User: The target is a MarR family transcriptional regulator from Actinomycetes.

Target sequence: MGLVPLLAPYLKQARGQMPDELRTAFEAHSLTPRHGAVLPQLLAEQPLAVGELAQRLRLSLSTTSELVGALSRAGLVERREDPANRRRTLVAIPADRLSVVQEFIAARSQPLLRALDSLSPRDRAGFIAGLTAWAREVQAQDGATAARR

Starting nanobody: QVQLQESGGGLVQAGDSLRLSCAASGRTFFIYAMGWFRQAPGKEREFVAGINWRGGRTHYADFVKGRFTISRDNVKNTVYLQMNSLKPEDTAVYYCAAEAIFLFGGPIVTQDYWGQGTQVTVSS

Predicted starting complex, target first:
């Protein structure tokens, strides 16, 4: 498929267009794309328990807890005990970081949103399923690469 | 996240018209499509009509083509379902749904959002 070379830079560009505050937090705290994967989950729905995050990310609880901890130290998420269940830790993007995270993700999402707008429901569903599957494979590979550094 | 609120349901007679509304609030920038589903008692939820959020391209289930029209007001972040020539078999709870996507670079997150539903009852 002639589209793969056109998409590879798109899949790797996350840090190249980050606002300074977000880029600085990632660099100062050695955050990786695996850490970044938490943020769109929370933007879609927050607060989420660490267990819910782990399920959505397809990662272990321990790995997810480590990612959340690093993001919390960087000021990109906050944690609190669930008042209804003290065994659960709820995670959210802090109110004072929400705008910069949303603006960055919106800017990155814009070309995809325009592409989806032109498609039938059937073609759109297939395209999203394919992109999701491909992104999961890329994310798993990036995580393995980051772990070897 | 997105919150959806339906309105406009009610009791009408066969042949009547009814207009449903669904207001979206929250992070609506990420929505790429909205639509209507319905569920009658003892049946599975089924697609009724959908609209591409920005371009306005519409899609209809075969059973409602010609009778129902979906439209949108992007200033109000609201979609409408105009239902004409209603039949008793159109009786159901009608749910508004929105589909959104969030891209951070490599990670892709899709999310569907649902309203609580509005009852439409068509008597003979």
């Amino acid at each position: 498929m002639g589209l793969v070379p056109l998409l590879a830079p798109y899949l790797k560009q996350a840090r190249g267009q980050m606002p300074d505050e977000l880029r600085t937090a990632f660099e100062a705290h050695s955050l990786t794309p695996r850490h970044g994967a938490v943020l769109p989950q929370l933007l879609a729905e927050q607060p989420l328990a660490v267990g819910e995050l782990a399920q959505r990310l397809r990662l272990s609880l321990s790995t997810t807890s480590e990612l959340v901890g690093a993001l919390s130290r960087a000021g990109l998420v906050e944690r609190r005990e669930d008042p209804a269940n003290r065994r659960r830790t709820l995670v959210a993007i802090p109110a004072d970081r929400l705008s910069v995270v949303q603006e960055f993700i919106a800017a990155r999402s814009q070309p995809l949103l325009r592409a989806l707008d032109s498609l039938s429901p059937r073609d759109r569903a297939g395209f999203i399923a394919g992109l999701t599957a491909w992104a999961r494979e890329v994310q798993a590979q990036d995580g393995a690469t980051a772990a070897r550094r | 996240q997105v919150q959806l609120q339906e309105s406009g349901g009610g009791l009408v007679q066969a042949g009547d018209s009814l207009r449903l509304s669904c207001a979206a609030s929250g992070r609506t920038f990420f929505i790429y499509a909205m639509g209507w589903f319905r569920q009658a008692p003892g049946k599975e939820r089924e697609f009724v009509a959908g609209i591409n959020w920005r371009g306005g391209r519409t899609h209809y289930a075969d059973f409602v083509k010609g009778r129902f029209t979906i439209s949108r007001d992007n200033v109000k972040n609201t979609v409408y379902l105009q239902m004409n020539s209603l039949k008793p078999e159109d009786t159901a709870v009608y749910y508004c749904a929105a589909e959104a996507i969030f891209l951070f670079g490599g990670p892709i997150v899709t999310q569907d959002y649902w309203g609580q539903g509005t009852q439409v009852t068509v008597s003979s």

Reply: All structures and outcomes here are computed predictions about the interface, not measurements.

User: Numbering each chain sequentially, what does p.Gly106Val do in the binder's CDR3?

Reply: Gly106 only grazes target Ala135. With valine, predicted affinity is much lower, and no reliable pose emerges. The loop may need glycine's flexibility or small size.

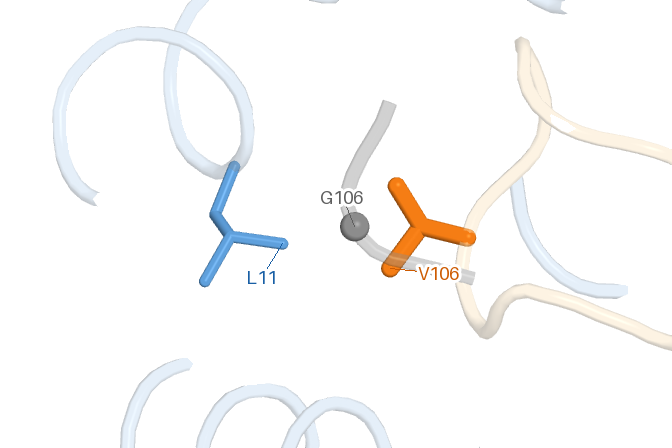
p.Gly106Val is overlaid on the earlier pose, with the old residue gray, the new orange and target Leu11 blue. The close-ups each come from a single predicted structure, whose polar contacts are dashed; the text goes by what most predictions agree on, which may be fewer bonds.

User: What about p.Ile101Val, p.Gly105Phe and p.Pro107Asn in CDR3?

Reply: Ile101 contacts target Leu112, Leu113, Leu116 and Ile128, Gly105 brushes the surface, and Pro107 meets target Ala37. Predicted affinity increases, making this candidate the current lead. Val101 keeps the leucines, Phe105 reaches target Ala14, Arg15, Met18, Phe26 and Pro33, and Asn107 hydrogen-bonds to that proline's backbone. Covering this largely hydrophobic patch plausibly helps, though no substitution is isolated.

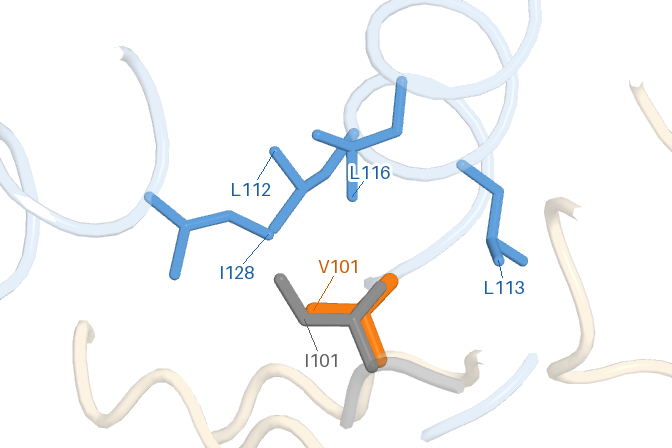
p.Ile101Val appears with target Leu112, Leu113, Leu116 and Ile128.

User: And p.Arg27Met and p.Phe30Met in CDR1, with p.Phe102Arg in CDR3?

Reply: All three original residues touch target Leu43, and Arg27 hydrogen-bonds to target Gln102. The predicted effect is strongly negative. That bond disappears, Met30 makes little contact, and Arg102 keeps only target Ala44. This nonpolar surface probably prefers rings to a charge.

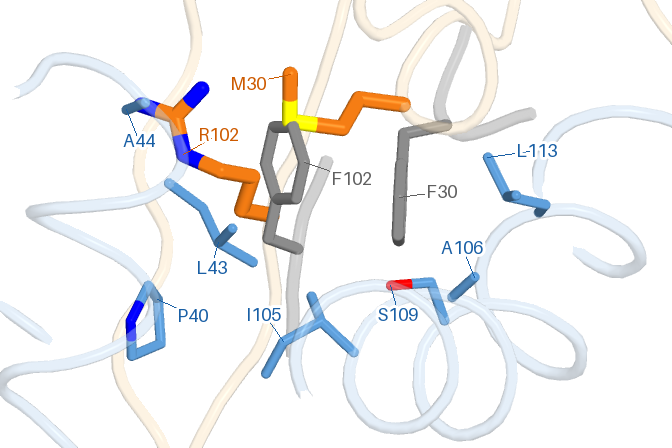
p.Phe102Arg and p.Phe30Met appear with target Leu43, Ala44 and Ile105.

User: Suppose p.Phe102Arg comes with p.Asn107Tyr and CDR1's p.Tyr32Met?

Reply: Phe102 contacts target Pro40, Leu43, Ala44 and Ile105; Asn107, target Pro33 and Ala37; Tyr32, target Leu116 and its neighbors. This candidate is far less likely to bind, by the model. It has no dependable pose to interpret, though the recurring Arg102 is a suspect.

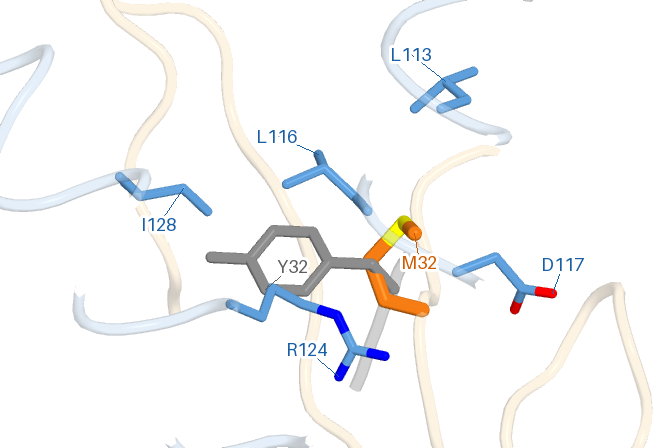
p.Tyr32Met is drawn with target Leu113, Leu116 and Arg124.

User: How about CDR2's p.Asn52Val with CDR3's p.Leu103Phe and p.Thr110Glu?

Reply: Asn52 hydrogen-bonds to target Asp117, Leu119 and Arg124, Leu103 meets target Tyr10 and Ser109, and Thr110 touches target Ile128. Predicted affinity decreases sharply. Phe103 and Glu110 keep those partners, but Val52 loses its hydrogen bonds, as do binder Trp53 and Arg54. The broken polar network is the likeliest cause.

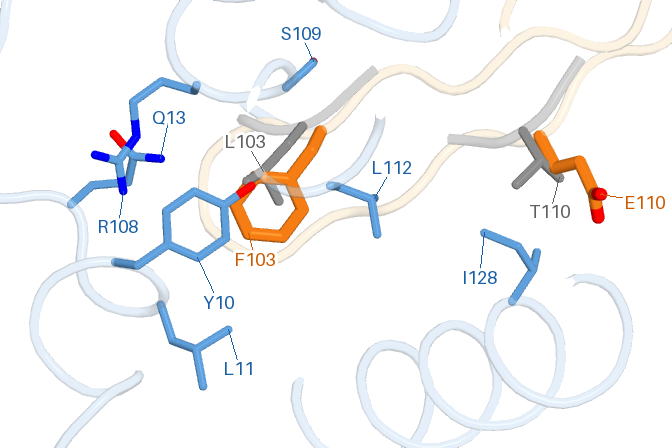
p.Leu103Phe and p.Thr110Glu appear with target Tyr10, Ser109 and Ile128.

User: What follows from p.Val101Leu, p.Phe105Gly and p.Tyr113Leu in CDR3?

Reply: Val101 rests against the target's leucines, Phe105 covers its Met18 patch, and Tyr113 hydrogen-bonds to its Ala44 backbone. The combination is computed to be highly unfavorable. The model cannot place it confidently, perhaps because two aromatic contacts go at once.

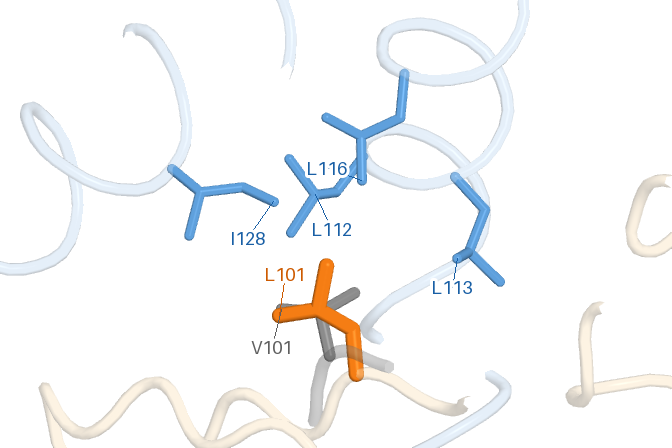
p.Val101Leu is shown with target Leu112, Leu113 and Leu116.

User: And p.Glu99Tyr, p.Val101Thr and p.Leu103Ile in that loop?

Reply: Glu99 forms a salt bridge with target Arg124, Val101 meets the leucines, and Leu103 touches target Tyr10 and Ser109. Predicted affinity is about the same, so the current lead stays. The bridge goes, while the similarly sized Thr101 and Ile103 preserve the packing. That bridge may be dispensable, or its loss offset.

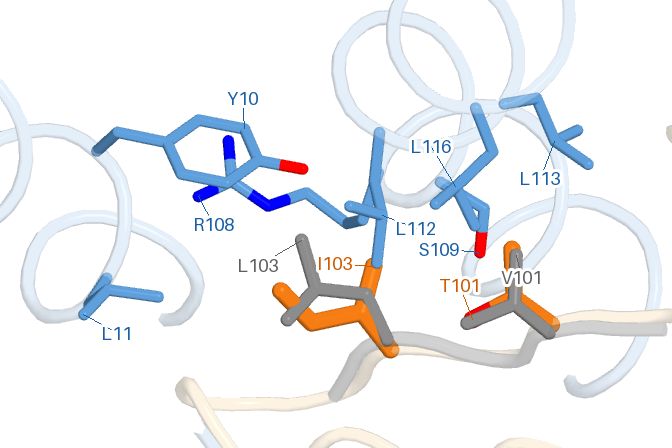
p.Leu103Ile and p.Val101Thr appear with target Tyr10, Ser109 and Leu113.

User: What about CDR2's p.His59Phe with CDR3's p.Phe104Gly and p.Thr110Val?

Reply: His59 touches target Ser120 and Pro121, and Thr110 target Ile128. Binder Phe104 nestles among target Phe26, Gly36, Leu39, Pro40, Phe104 and Ile105. The predicted effect is positive, and this becomes the current lead. Phe59 and Val110 keep the same partners. Gly104 gives up most contact, but binder Phe105 now reaches target Gly36, Leu39 and Phe104. Glycine may let the neighboring ring settle in, although the other substitutions could contribute.

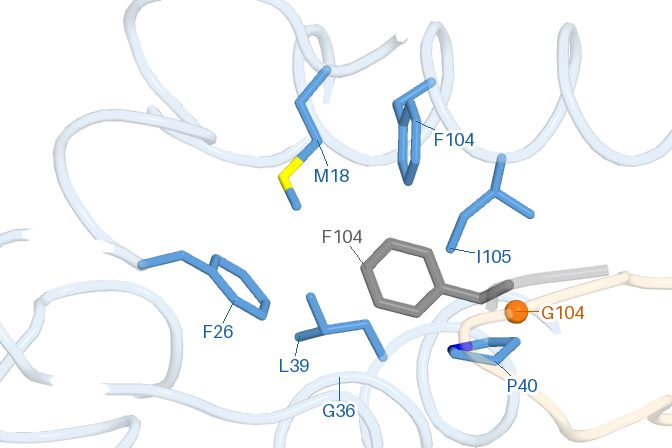
p.Phe104Gly is drawn with target Phe26, Leu39 and Phe104.

User: How do p.Phe105Tyr, p.Ile108Glu and p.Tyr113Leu fare in CDR3?

Reply: Phe105 fills the Met18 patch on the target, Ile108 touches target Leu112, and Tyr113 bonds to target Ala44. Predicted affinity is far lower, with no trustworthy pose. A charge beside leucine, or the loss of Tyr113's bond, could be responsible.

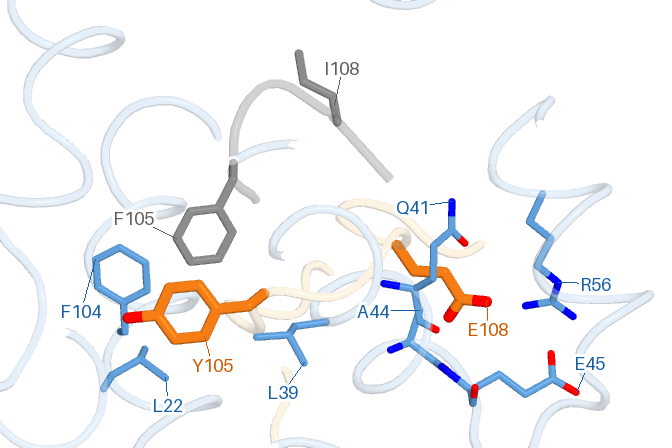
p.Phe105Tyr and p.Ile108Glu are overlaid on the earlier pose with target Leu39, Gln41 and Arg56.

User: And CDR1's p.Phe30Tyr and p.Ala33Ile with CDR2's p.Gly55Asn?

Reply: Phe30 lies along target Gln102, Ile105, Ala106 and Ser109, Ala33 grazes target Arg124, and Gly55's backbone bonds to target Asp117. The set is computed to be very unfavorable. Tyr30 gains a hydrogen bond but leaves target Ile105 and Ser109, while Asn55 loses the backbone bond. Added bulk may displace both loops.

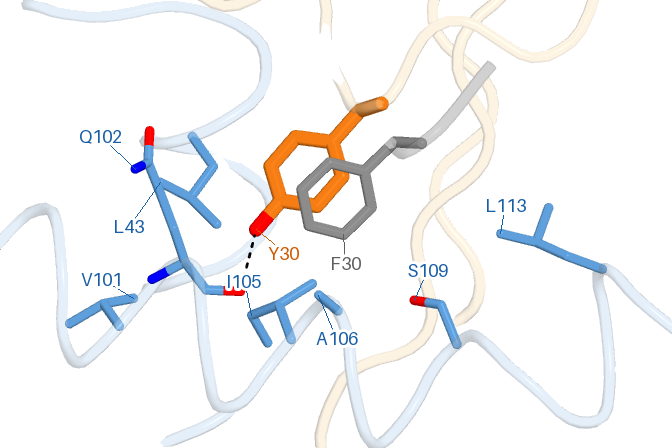
p.Phe30Tyr appears with target Leu43, Gln102 and Ala106.

User: What does CDR1's p.Phe29Leu do alone?

Reply: Phe29 contacts target Ala106, Gln110 and Leu113. The predicted effect is neutral, and the substitution is not kept. Leucine only skims this helix, suggesting that the ring's packing adds little.

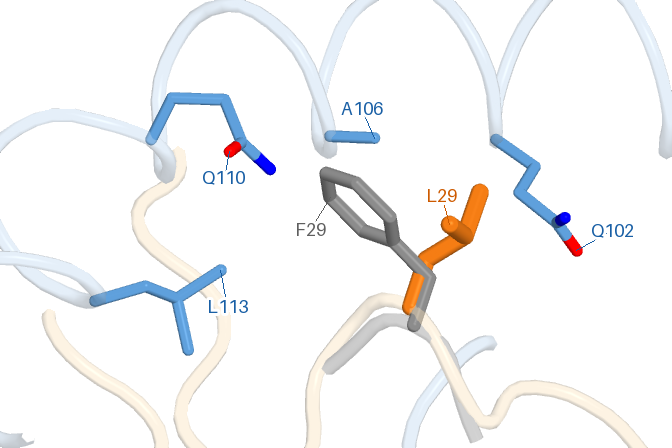
p.Phe29Leu is shown with target Ala106, Gln110 and Leu113.

User: What about CDR2's p.Arg54Gly with p.Leu103Phe and p.Phe105Ile?

Reply: Arg54's backbone bonds to target Asp117, Leu103 meets target Tyr10, Arg108 and Ser109, and Phe105 occupies its hydrophobic patch. Predicted affinity holds steady, leaving the current lead in place. Gly54 keeps the bond, which needs no side chain, Phe103 adds target Leu11, and Ile105 retains most contacts. Other bulky nonpolar groups seem acceptable in that patch.

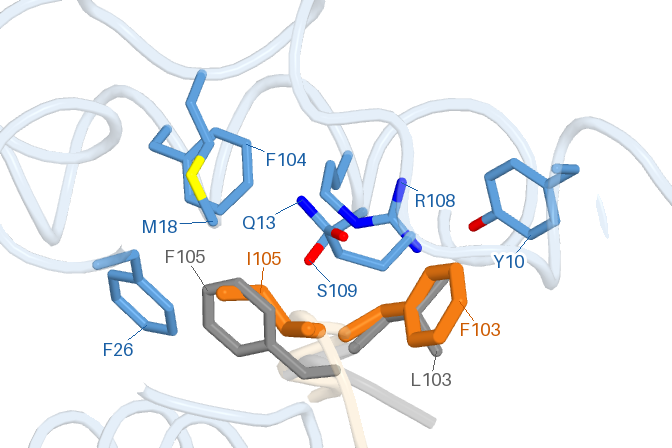
p.Phe105Ile and p.Leu103Phe appear with target Tyr10, Met18 and Phe26.

User: And p.Gln111Arg in CDR3?

Reply: Gln111 touches target Ala44. By the model, this candidate is about as likely to bind, and it is not adopted. Arg111 forms a salt bridge with target Glu45 but approaches target Arg56, so attraction and repulsion may cancel.

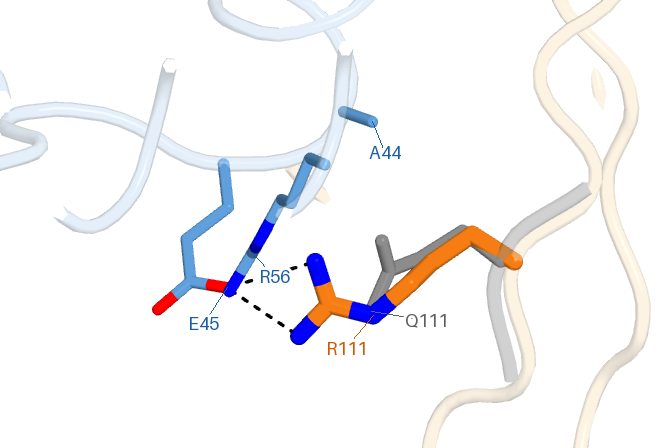
p.Gln111Arg is drawn with target Ala44, Glu45 and Arg56.

User: What does p.Phe105Tyr do by itself?

Reply: Phe105's partners include target Met18, Phe26 and Leu39. Predicted affinity is essentially unchanged, so phenylalanine stays. Tyr105 hydrogen-bonds to target Arg15 and Ala37 but loses target Leu39, apparently an even trade. This points to Glu108 or Leu113 in the earlier combination containing Tyr105.

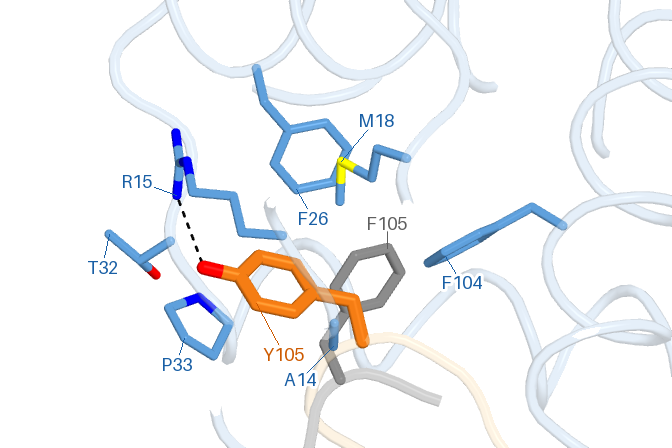
p.Phe105Tyr appears with target Arg15, Met18 and Phe26.

User: How about p.Phe30Trp, p.Tyr32Asn and p.Phe102Pro?

Reply: Both phenylalanines touch target Ile105, among others, while Tyr32 meets target Leu113, Leu116 and Arg124. Predicted affinity decreases greatly, and no convincing pose remains. Changing three rings probably spoils the fit, and proline may distort CDR3.

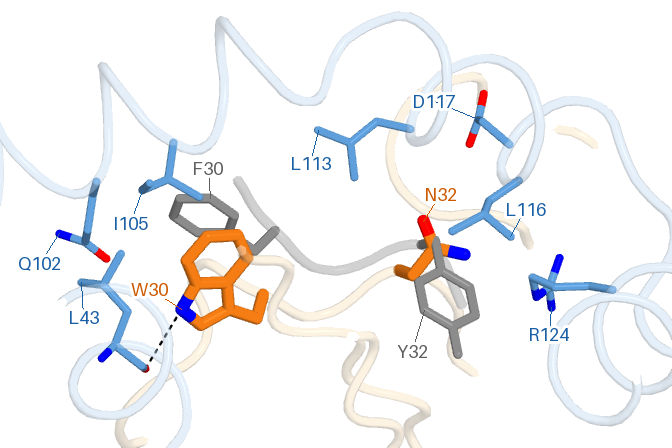
p.Phe30Trp and p.Tyr32Asn appear with target Ile105, Leu116 and Arg124.

User: And p.Arg27Phe with CDR2's p.Arg57Pro and p.Phe59Tyr?

Reply: Arg27 hydrogen-bonds to target Leu43 and Gln102, Arg57 bonds to target Ser118, and Phe59 covers target Ser120 and Pro121. The predicted effect is heavily negative. Those bonds vanish, Tyr59 keeps only the proline, and binder Gln1 and Asn52 each lose a bond. Weakened polar anchoring at both ends of the site may explain it.

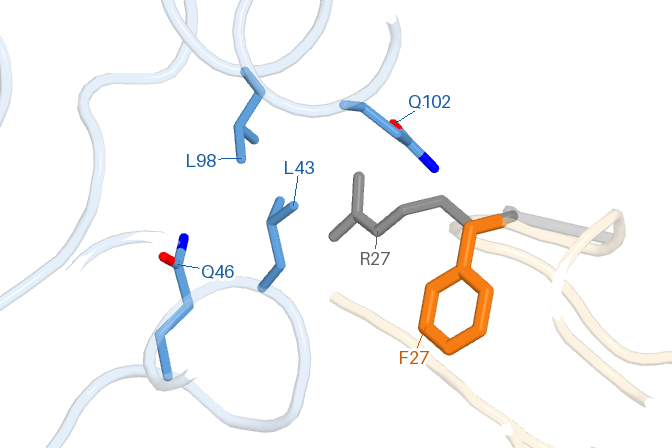
p.Arg27Phe is shown with target Leu43, Gln46, Leu98 and Gln102.

User: What does p.Leu103Tyr do?

Reply: Leu103 contacts target Tyr10, Arg108 and Ser109, bonding to the serine through its backbone. Predicted affinity is higher, and this becomes the current lead. Tyr103 keeps all of that and adds target Leu11, probably filling the space better. Phe103 also reached that leucine without a net gain, but alongside other substitutions, so the hydroxyl's role is unresolved.

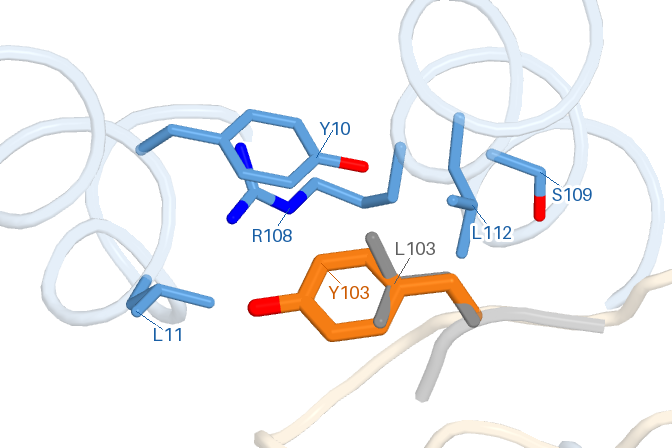
p.Leu103Tyr appears with target Tyr10, Leu11, Arg108 and Ser109.

User: Which candidate is best overall?

Reply: This one, with much higher predicted affinity than the start and a confidently modelled interface. It carries p.His59Phe, p.Ile101Val, p.Leu103Tyr, p.Phe104Gly, p.Gly105Phe, p.Pro107Asn and p.Thr110Val.

Final sequence: QVQLQESGGGLVQAGDSLRLSCAASGRTFFIYAMGWFRQAPGKEREFVAGINWRGGRTFYADFVKGRFTISRDNVKNTVYLQMNSLKPEDTAVYYCAAEAVFYGFGNIVVQDYWGQGTQVTVSS

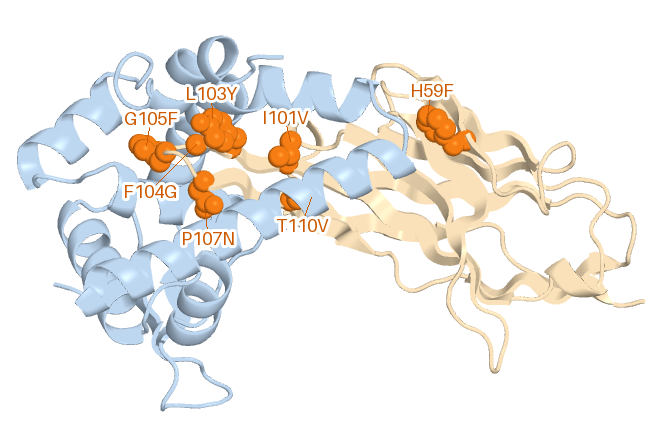
The final complex shows the target pale blue, the binder pale orange and the changed side chains as orange spheres.

User: What does this target want from a binder?

Reply: The predictions favor hydrophobic CDR3 packing against the target's helices: a compact side chain at binder position 101, phenylalanine at 102, tyrosine at 103, and a bulky, mostly nonpolar group at 105 beside Gly104. Around that core, they favor the binder's Phe30 and Tyr32 rings and hydrogen bonds from Arg27, Asn52, Tyr113 and the CDR2 backbone, though most of this evidence comes from combined substitutions. Binder positions 29, 54, 99 and 111 look more tolerant.

They argue against valine in place of Gly106 and, less directly, against charges at binder positions 102 and 108 or disrupting the hydrogen bonds around target Asp117.